Mutating a minibinder against a DUF2267 protein

The target is a DUF2267 domain-containing protein from Alphaproteobacteria.

Target sequence: MSEEVVTSEISADLDQVVGLMQQHGIRRIPLSRPVGLVTFDDLVVDSSLSLETLRGIVTAQLEVEAPHKPAGMLHPSAGMTAQSRTRALMRAKARAEATYGRMLQAMADATGLERNSAERALLIACCMLCRRLAPGEAQHLIAQLPSLLQQQLDQCADGPDRAVSTEAIEDKLSRSLGLAPESASEILRAICRVIAENVSEGQIQEVRGQLPDEMKALFPITA

Starting binder: SRRARRLVEELQRRFGEEVIDFLFLQASPSTRVAFVRRVFPEISEEEAERVADEVERAVRERYP

A model of the two together, with the target as the first chain:
Amino acid sequence: MSEEVVTSEISADLDQVVGLMQQHGIRRIPLSRPVGLVTFDDLVVDSSLSLETLRGIVTAQLEVEAPHKPAGMLHPSAGMTAQSRTRALMRAKARAEATYGRMLQAMADATGLERNSAERALLIACCMLCRRLAPGEAQHLIAQLPSLLQQQLDQCADGPDRAVSTEAIEDKLSRSLGLAPESASEILRAICRVIAENVSEGQIQEVRGQLPDEMKALFPITA
Amino acid sequence: SRRARRLVEELQRRFGEEVIDFLFLQASPSTRVAFVRRVFPEISEEEAERVADEVERAVRERYP
Repeated sequence: MSEEVVTSEISADLDQVVGLMQQHGIRRIPLSRPVGLVTFDDLVVDSSLSLETLRGIVTAQLEVEAPHKPAGMLHPSAGMTAQSRTRALMRAKARAEATYGRMLQAMADATGLERNSAERALLIACCMLCRRLAPGEAQHLIAQLPSLLQQQLDQCADGPDRAVSTEAIEDKLSRSLGLAPESASEILRAICRVIAENVSEGQIQEVRGQLPDEMKALFPITA
Repeated sequence: SRRARRLVEELQRRFGEEVIDFLFLQASPSTRVAFVRRVFPEISEEEAERVADEVERAVRERYP
């Protein structure tokens, strides 16, 4: 991620947005008014952008991350070198995606949800858990999760929000996924087990230490 | 599966194979499904999931 946040007007021309992504190589483009940061995922699903425009944005981002010609080359084999950099980039991203994919599959298996619903459930539960914690503790927990999940949780370390409870999380899951209350409870507990399997025991002990007694049951101490 | 492969080929034709690979490696799984439905608004969410799964398998094969 670049060292500075780049801002853009909400009515900014597509060329301005694409240019900012090319200049800074950032995943998020903040719009100056009235909206906040714009992520890559936000752009992909934004129905106000044509598919042709979206293709241009994705192409520009790929060029930023795997530049066609590095600076300072005297005798470049540009086509071969560009392909090698693109392939290396794709392999690194594929490894990160595979790690996240395994966690999502474990989530789907543990909850009985379809994979996309399991992802939504994971994001809801993780984000609300992180908001319950002090920001530093939330950041430590997030840092142990797969990098693609970290990207989805980067705004969730803004607590502590004492309104977060087991019931609040279950209620959010139930409403967001159309679940009966008892199903939401089972799913939340399954989510927490998968989270605990993906972070250190020490990290779980720190999280438990900040949770009220009624939420400690989400991370039971095992024999 | 044959229909999912035809739709994957159409995605790749419209956007380019490397662009689709990058998009799928950069976007979250739920966003991938939403993207497929944007390109093919007539298909069901279940069919879009199968198309996205097919792209994911192809990407894993290309970049092991």

All structures and binding effects described here are computed predictions, not laboratory measurements.

1. In which direction does E46->D push the starting binder's predicted binding? Result: Nowhere; it stays about level. Position 46, on the binder's fourth helix, makes no lasting contact with the target as either acid, which probably explains why shortening it matters little. Binder E49 loses a hydrogen bond to target N116 at no evident cost. The starting design remains the current lead.

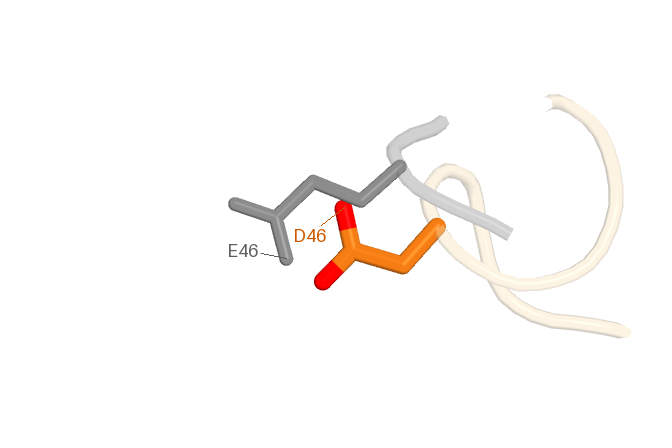
Close-up of E46->D, with the old side chain gray and the new one orange; target residues, blue in other close-ups, are too distant to appear. The close-ups each come from a single predicted structure, whose polar contacts are dashed; the text counts only contacts that most of the models share.

2. Suppose A34->S is introduced into the binder. What happens to its binding? Result: Probably little change at all, according to the prediction. Alanine at this spot on the third helix only grazes target V45, and so does serine. Both seem too short to pack well against the valine, and the mutation is not kept.

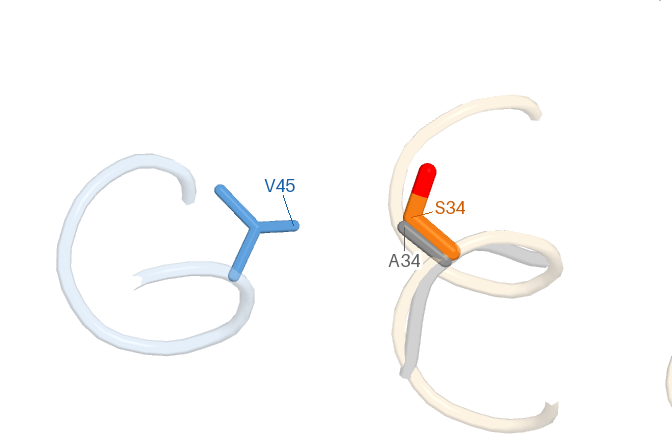
A34->S beside target V45.

3. Which direction does modelled binding move with S30->A? Result: Nowhere; it stays essentially flat. Near the start of the third helix, binder S30 hydrogen-bonds to target E119 through both its backbone and its side chain. Alanine retains only the backbone bond, suggesting that the hydroxyl is dispensable. The current lead keeps serine.

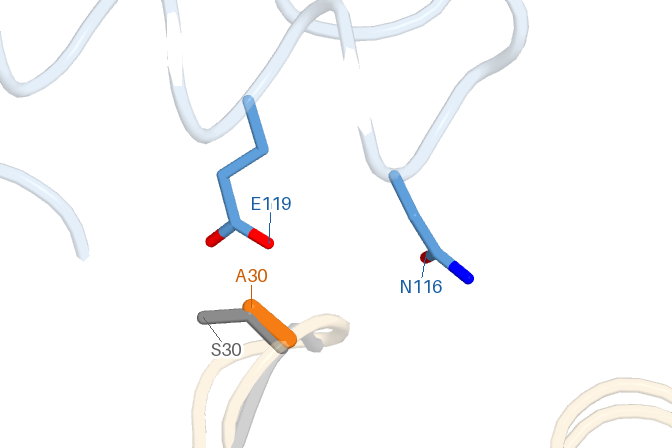
S30->A with target N116 and E119.

4. In which direction does F22->K + P29->Y push predicted binding? Result: Steeply downward, and the variant is dropped. On the second helix, binder F22 nestles among target F40, V58, Q61, L62, E65, L89, M90 and K93. Lysine forms a salt bridge with E65, but gives up packing on F40, L89 and M90 and brings its positive charge close to K93. At the start of the third helix, tyrosine trades proline's packing on target Y100, L104 and E119 for R115 and N116, plus a backbone hydrogen bond to E119. Placing a charge in a largely hydrophobic pocket is a plausible cause, though the mutations are not tested separately.

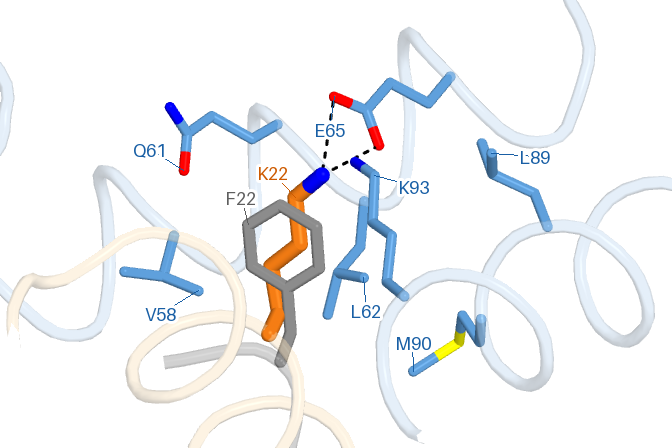
F22->K among target V58, Q61, L62, E65, L89, M90 and K93.

5. Suppose the binder receives E49->L. What happens to its binding? Result: Little change is expected. Binder E49, on the fourth helix, hydrogen-bonds to target N116 but lies near the similarly charged E114. Leucine removes both the bond and the repulsion and just brushes N116. The effects may cancel, or both may be small. The current lead stands.

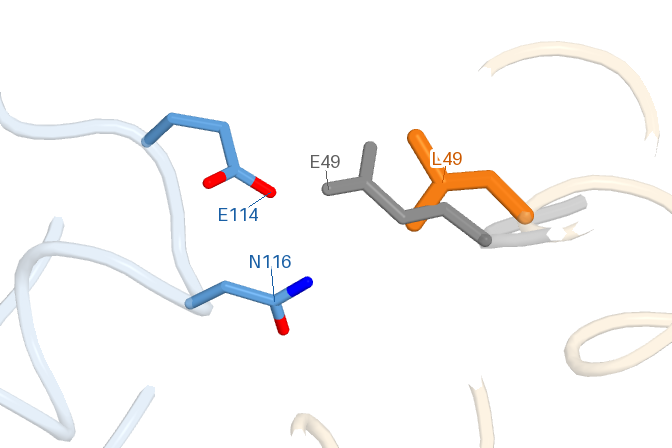
E49->L near target E114 and N116.

6. Which direction does computed binding move with F15->Y + D21->N? Result: Far downward, so neither mutation is kept. Binder F15, on the first helix, lies against target L51 and R55; tyrosine holds on to L51 but meets R55 through a backbone hydrogen bond instead. On the second helix, asparagine loses the faint contact that binder D21 has with target M90. The binder shifts, and its F22 moves off target E65, M90 and K93 onto R85 and T86. This displacement may explain the loss, but it cannot be assigned to either mutation alone.

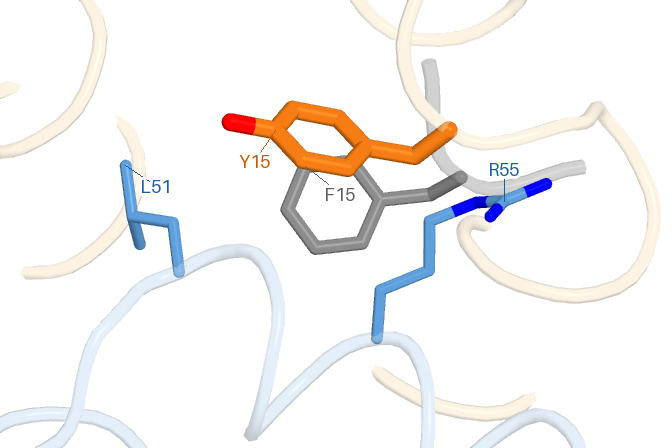
F15->Y with target L51 and R55.

7. In which direction does F22->I + Q26->L push predicted binding? Result: Sharply downward, and the current lead is unchanged. Both positions lie on the binder's second helix, where F22 fills its pocket and Q26 rests on target F40 while hydrogen-bonding to K93. The variant cannot be placed reliably on the target, so its contacts are unknown. Isoleucine lacks the broad ring and leucine cannot form that hydrogen bond; either could matter.

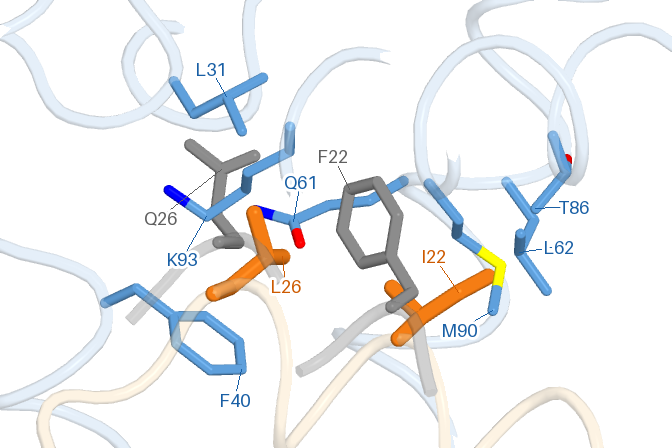
F22->I + Q26->L with target L31, F40, Q61, L62, T86, M90 and K93.

8. Suppose R14->E is introduced. What happens to binding? Result: It is predicted to stay much the same. Binder R14, on the first helix, only skims target R55. Glutamate makes a backbone hydrogen bond to R55, but no salt bridge appears despite the opposite charges. Elsewhere, binder Q26 gains packing on target K93 while binder P29 leaves target Y100. Charge at position 14 seems unimportant, and arginine stays.

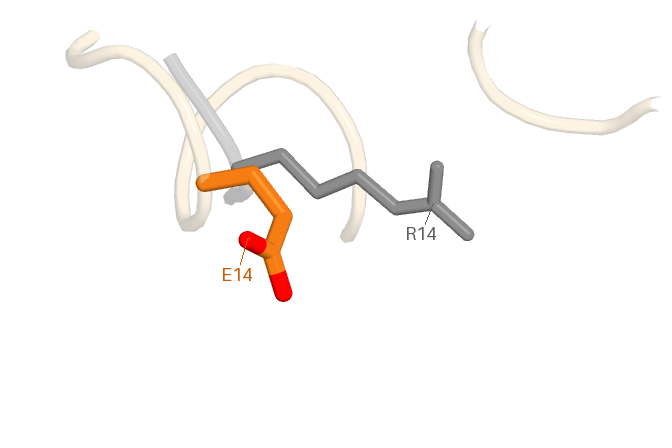
R14->E, with no target residue near enough to draw.

9. Which direction does modelled binding move with D21->M + P29->L? Result: Upward, and this variant becomes the current lead. Methionine, like aspartate, merely grazes target M90. Where proline packs on target Y100, L104 and E119, leucine lies against L104, R115 and N116 and makes a backbone hydrogen bond to E119. Binder D53 also gains a salt bridge to target R115, while binder A27 comes off target F40. Unlike proline, leucine has a backbone NH to offer an acid, and its side chain suits L104. The contacts point toward position 29, but neither mutation is isolated, and the backbone bond also appears in variant 4, so it does not guarantee a gain.

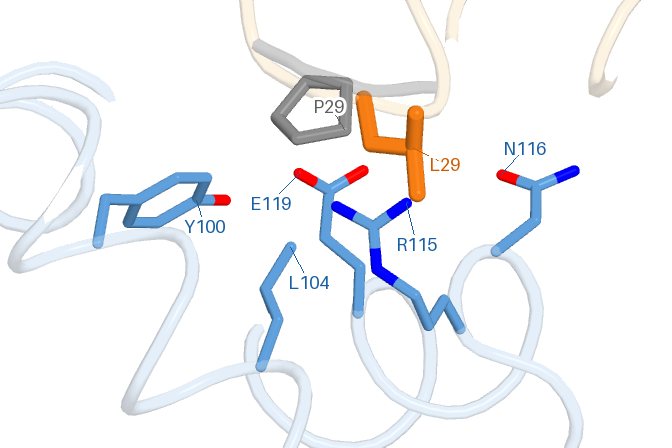
P29->L among target Y100, L104, R115, N116 and E119.

10. In which direction does L25->Q + V39->T push predicted binding? Result: A long way downward, and both mutations are discarded. Binder L25, on the second helix, packs along target M90, K93, A94 and E97, whereas glutamine finds no stable contact. Binder V39, on the third helix, presses on target L51, which threonine scarcely reaches. Binder R60 also loses its salt bridge to target E97 and its packing on A98. Each mutation makes a hydrophobic contact more polar, which likely loosens the fit, though their shares are unknown.

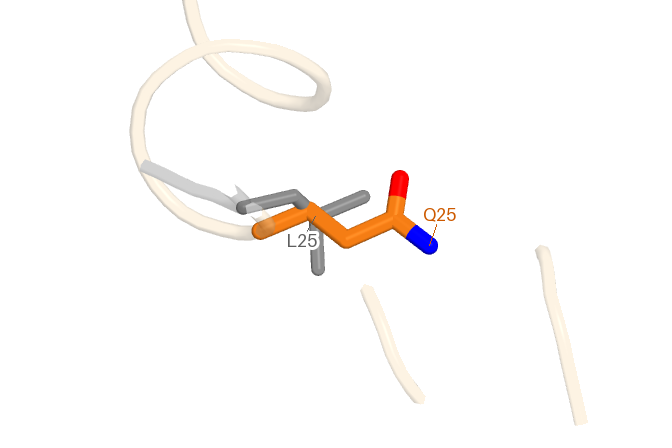
L25->Q, with the old binder overlaid on the new pose and no target residue close enough to show.

11. Suppose the current lead receives A34->Y. What happens to its binding? Result: It is predicted to improve, making this variant the current lead. Tyrosine packs against target V44 and V45, where alanine only brushes V45. Since serine makes no difference here, the ring's reach and nonpolar surface are a likelier explanation than its hydroxyl. Elsewhere, binder F22 regains packing on target F40, and binder Q26 loses a backbone hydrogen bond to target R27.

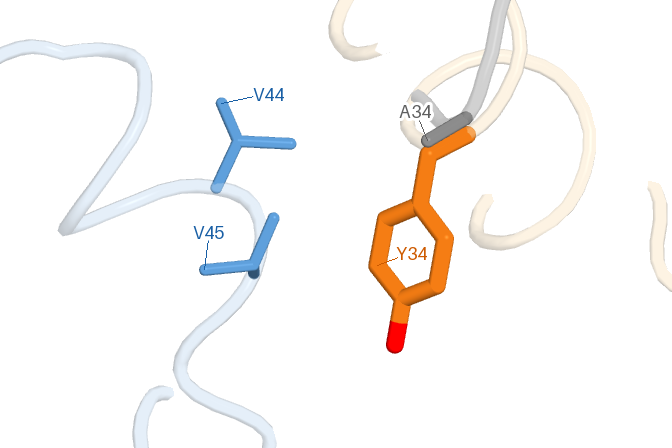
A34->Y beside target V44 and V45.

12. Which direction does computed binding move with Y34->K? Result: Strongly downward, so tyrosine stays. Lysine still lies against target V45 but lets go of V44, and binder Q26 loses both its hydrogen bond and its packing with target K93. Length alone appears insufficient: a flexible, charged chain probably covers these valines less well than an aromatic ring.

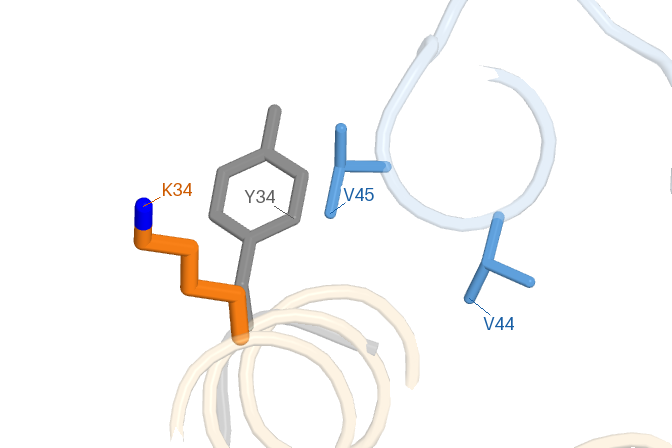
Y34->K beside target V44 and V45.

13. In which direction does M21->Y + A27->S push predicted binding? Result: Downward, and the variant is set aside. Position 21 has only a glancing contact with target M90 as either residue. In the loop between the binder's second and third helices, A27 lightly touches target D41 and L148, and serine adds an equally light touch on F40. Binder L29 shifts its packing from target E119 to N116. These small differences do not clearly explain the decline.

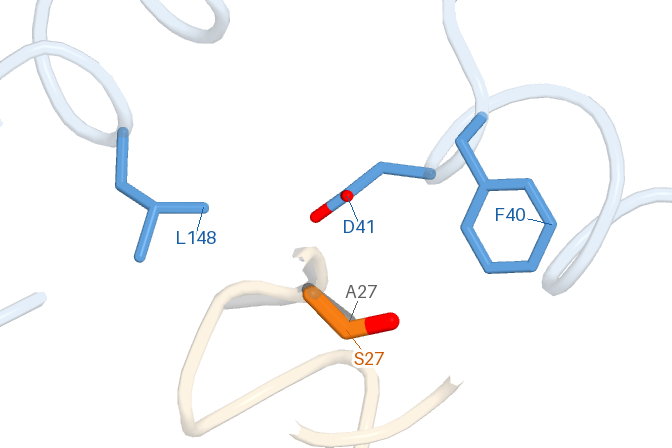
A27->S with target F40, D41 and L148.

14. Suppose E18->S + M21->F is introduced. What happens to binding? Result: It is expected to weaken greatly, and the current lead stands. On the second helix, binder E18 skims target L62, T86 and M90, while serine reaches only L62. Phenylalanine loses methionine's slight contact with M90. The binder changes position, pulling its F22 off target M90 and its L25 off target K93 and A94. Peripheral residues may help seat this helix, but their own sparse contacts do not reveal how, or which mutation is responsible.

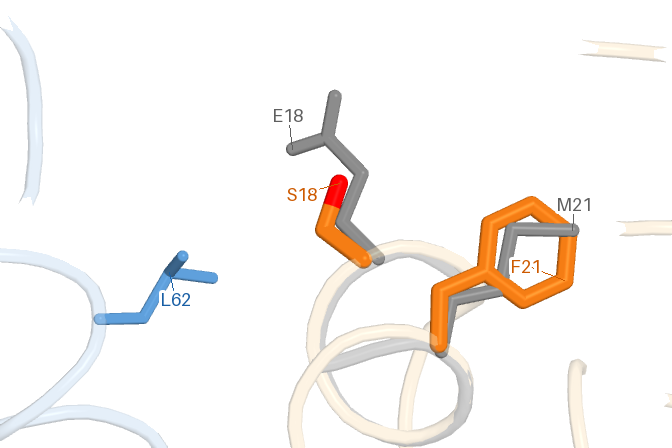
E18->S + M21->F near target L62, with the old binder overlaid on the new pose.

15. Which direction does modelled binding move with R32->N? Result: Far downward, so arginine is retained. From the third helix, binder R32 packs against target E97 and forms a salt bridge with it, despite lying near the positive target R115. The shorter, neutral asparagine has no steady partner. Binder F22 also loses target V58, and binder Q26 loses target K93. The pairing with E97 seems to outweigh any repulsion and may steady the neighbouring helix.

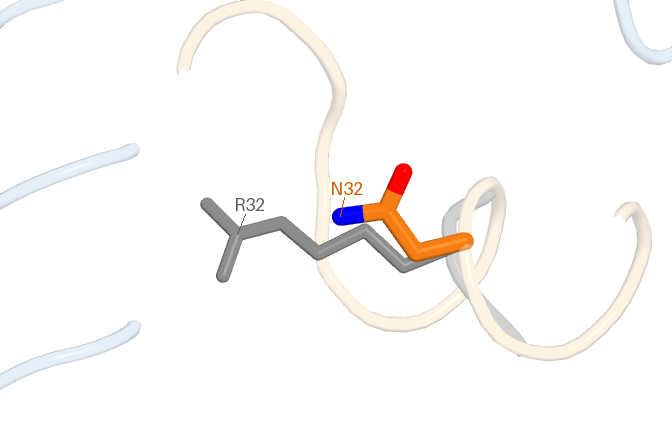
R32->N, with the old binder overlaid on the new pose and no target residue within drawing range.

16. In which direction does L25->V push predicted binding? Result: Steeply downward, and leucine is kept. Binder L25 spans target M90, K93, A94 and E97; with valine, no dependable arrangement of the complex emerges. This mutation stands alone, so hydrophobicity by itself appears not to be enough here. Valine's shorter reach, or the poorer fit of its beta-branched shape in a helix, may be the reason.

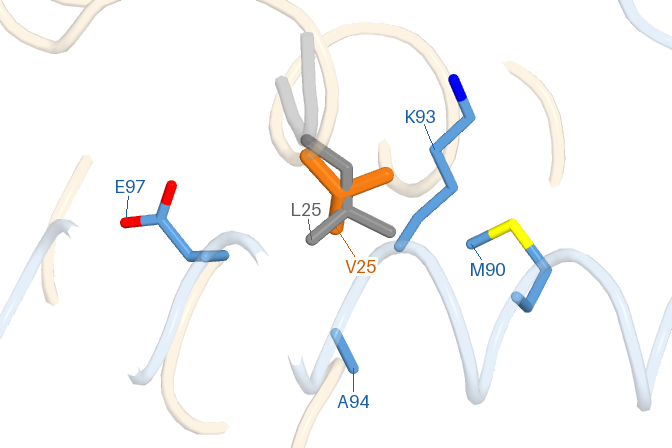
L25->V with target M90, K93, A94 and E97.

The best design overall is variant 11, which carries D21->M + P29->L + A34->Y. It is predicted to bind far better than the starting design, and its interface is modelled with confidence.

Final binder: SRRARRLVEELQRRFGEEVIMFLFLQASLSTRVYFVRRVFPEISEEEAERVADEVERAVRERYP

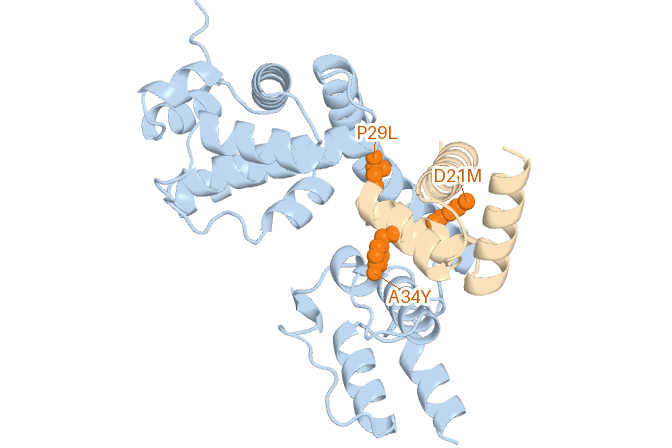
The whole final complex, with the target pale blue, the binder pale orange and the side chains that differ from the start as orange spheres.

For this target, the predictions favor a hydrophobic core on the binder's second helix: phenylalanine at 22 in the pocket around target F40, V58, L62, L89 and M90, and leucine at 25 against target M90, K93, A94 and E97. Binder F15, V19, L23, F35 and V39 extend this surface across target V44, L51, L54 and V58. On the third helix, they favor an aromatic side chain such as tyrosine at 34 to cover target V44 and V45. Leucine at 29, beside target L104, is favored too, although its gain is seen only together with methionine at 21.

Around that core, the predictions favor a long, positive side chain at binder position 32 to pair with target E97. The best model also has hydrogen bonds from binder Q26 to target K93, from binder S28 and T31 to target D41, and from the backbone of binder residues 29 and 30 to target E119. Binder positions 14, 30, 46 and 49 tolerate the substitutions tried without benefiting from them.

The predictions argue most directly against valine at binder position 25, asparagine at 32 and lysine at 34. Paired mutations suggest, less certainly, avoiding the loss of the ring at 22, more polar residues at 15, 25 and 39, and aromatic residues at 21.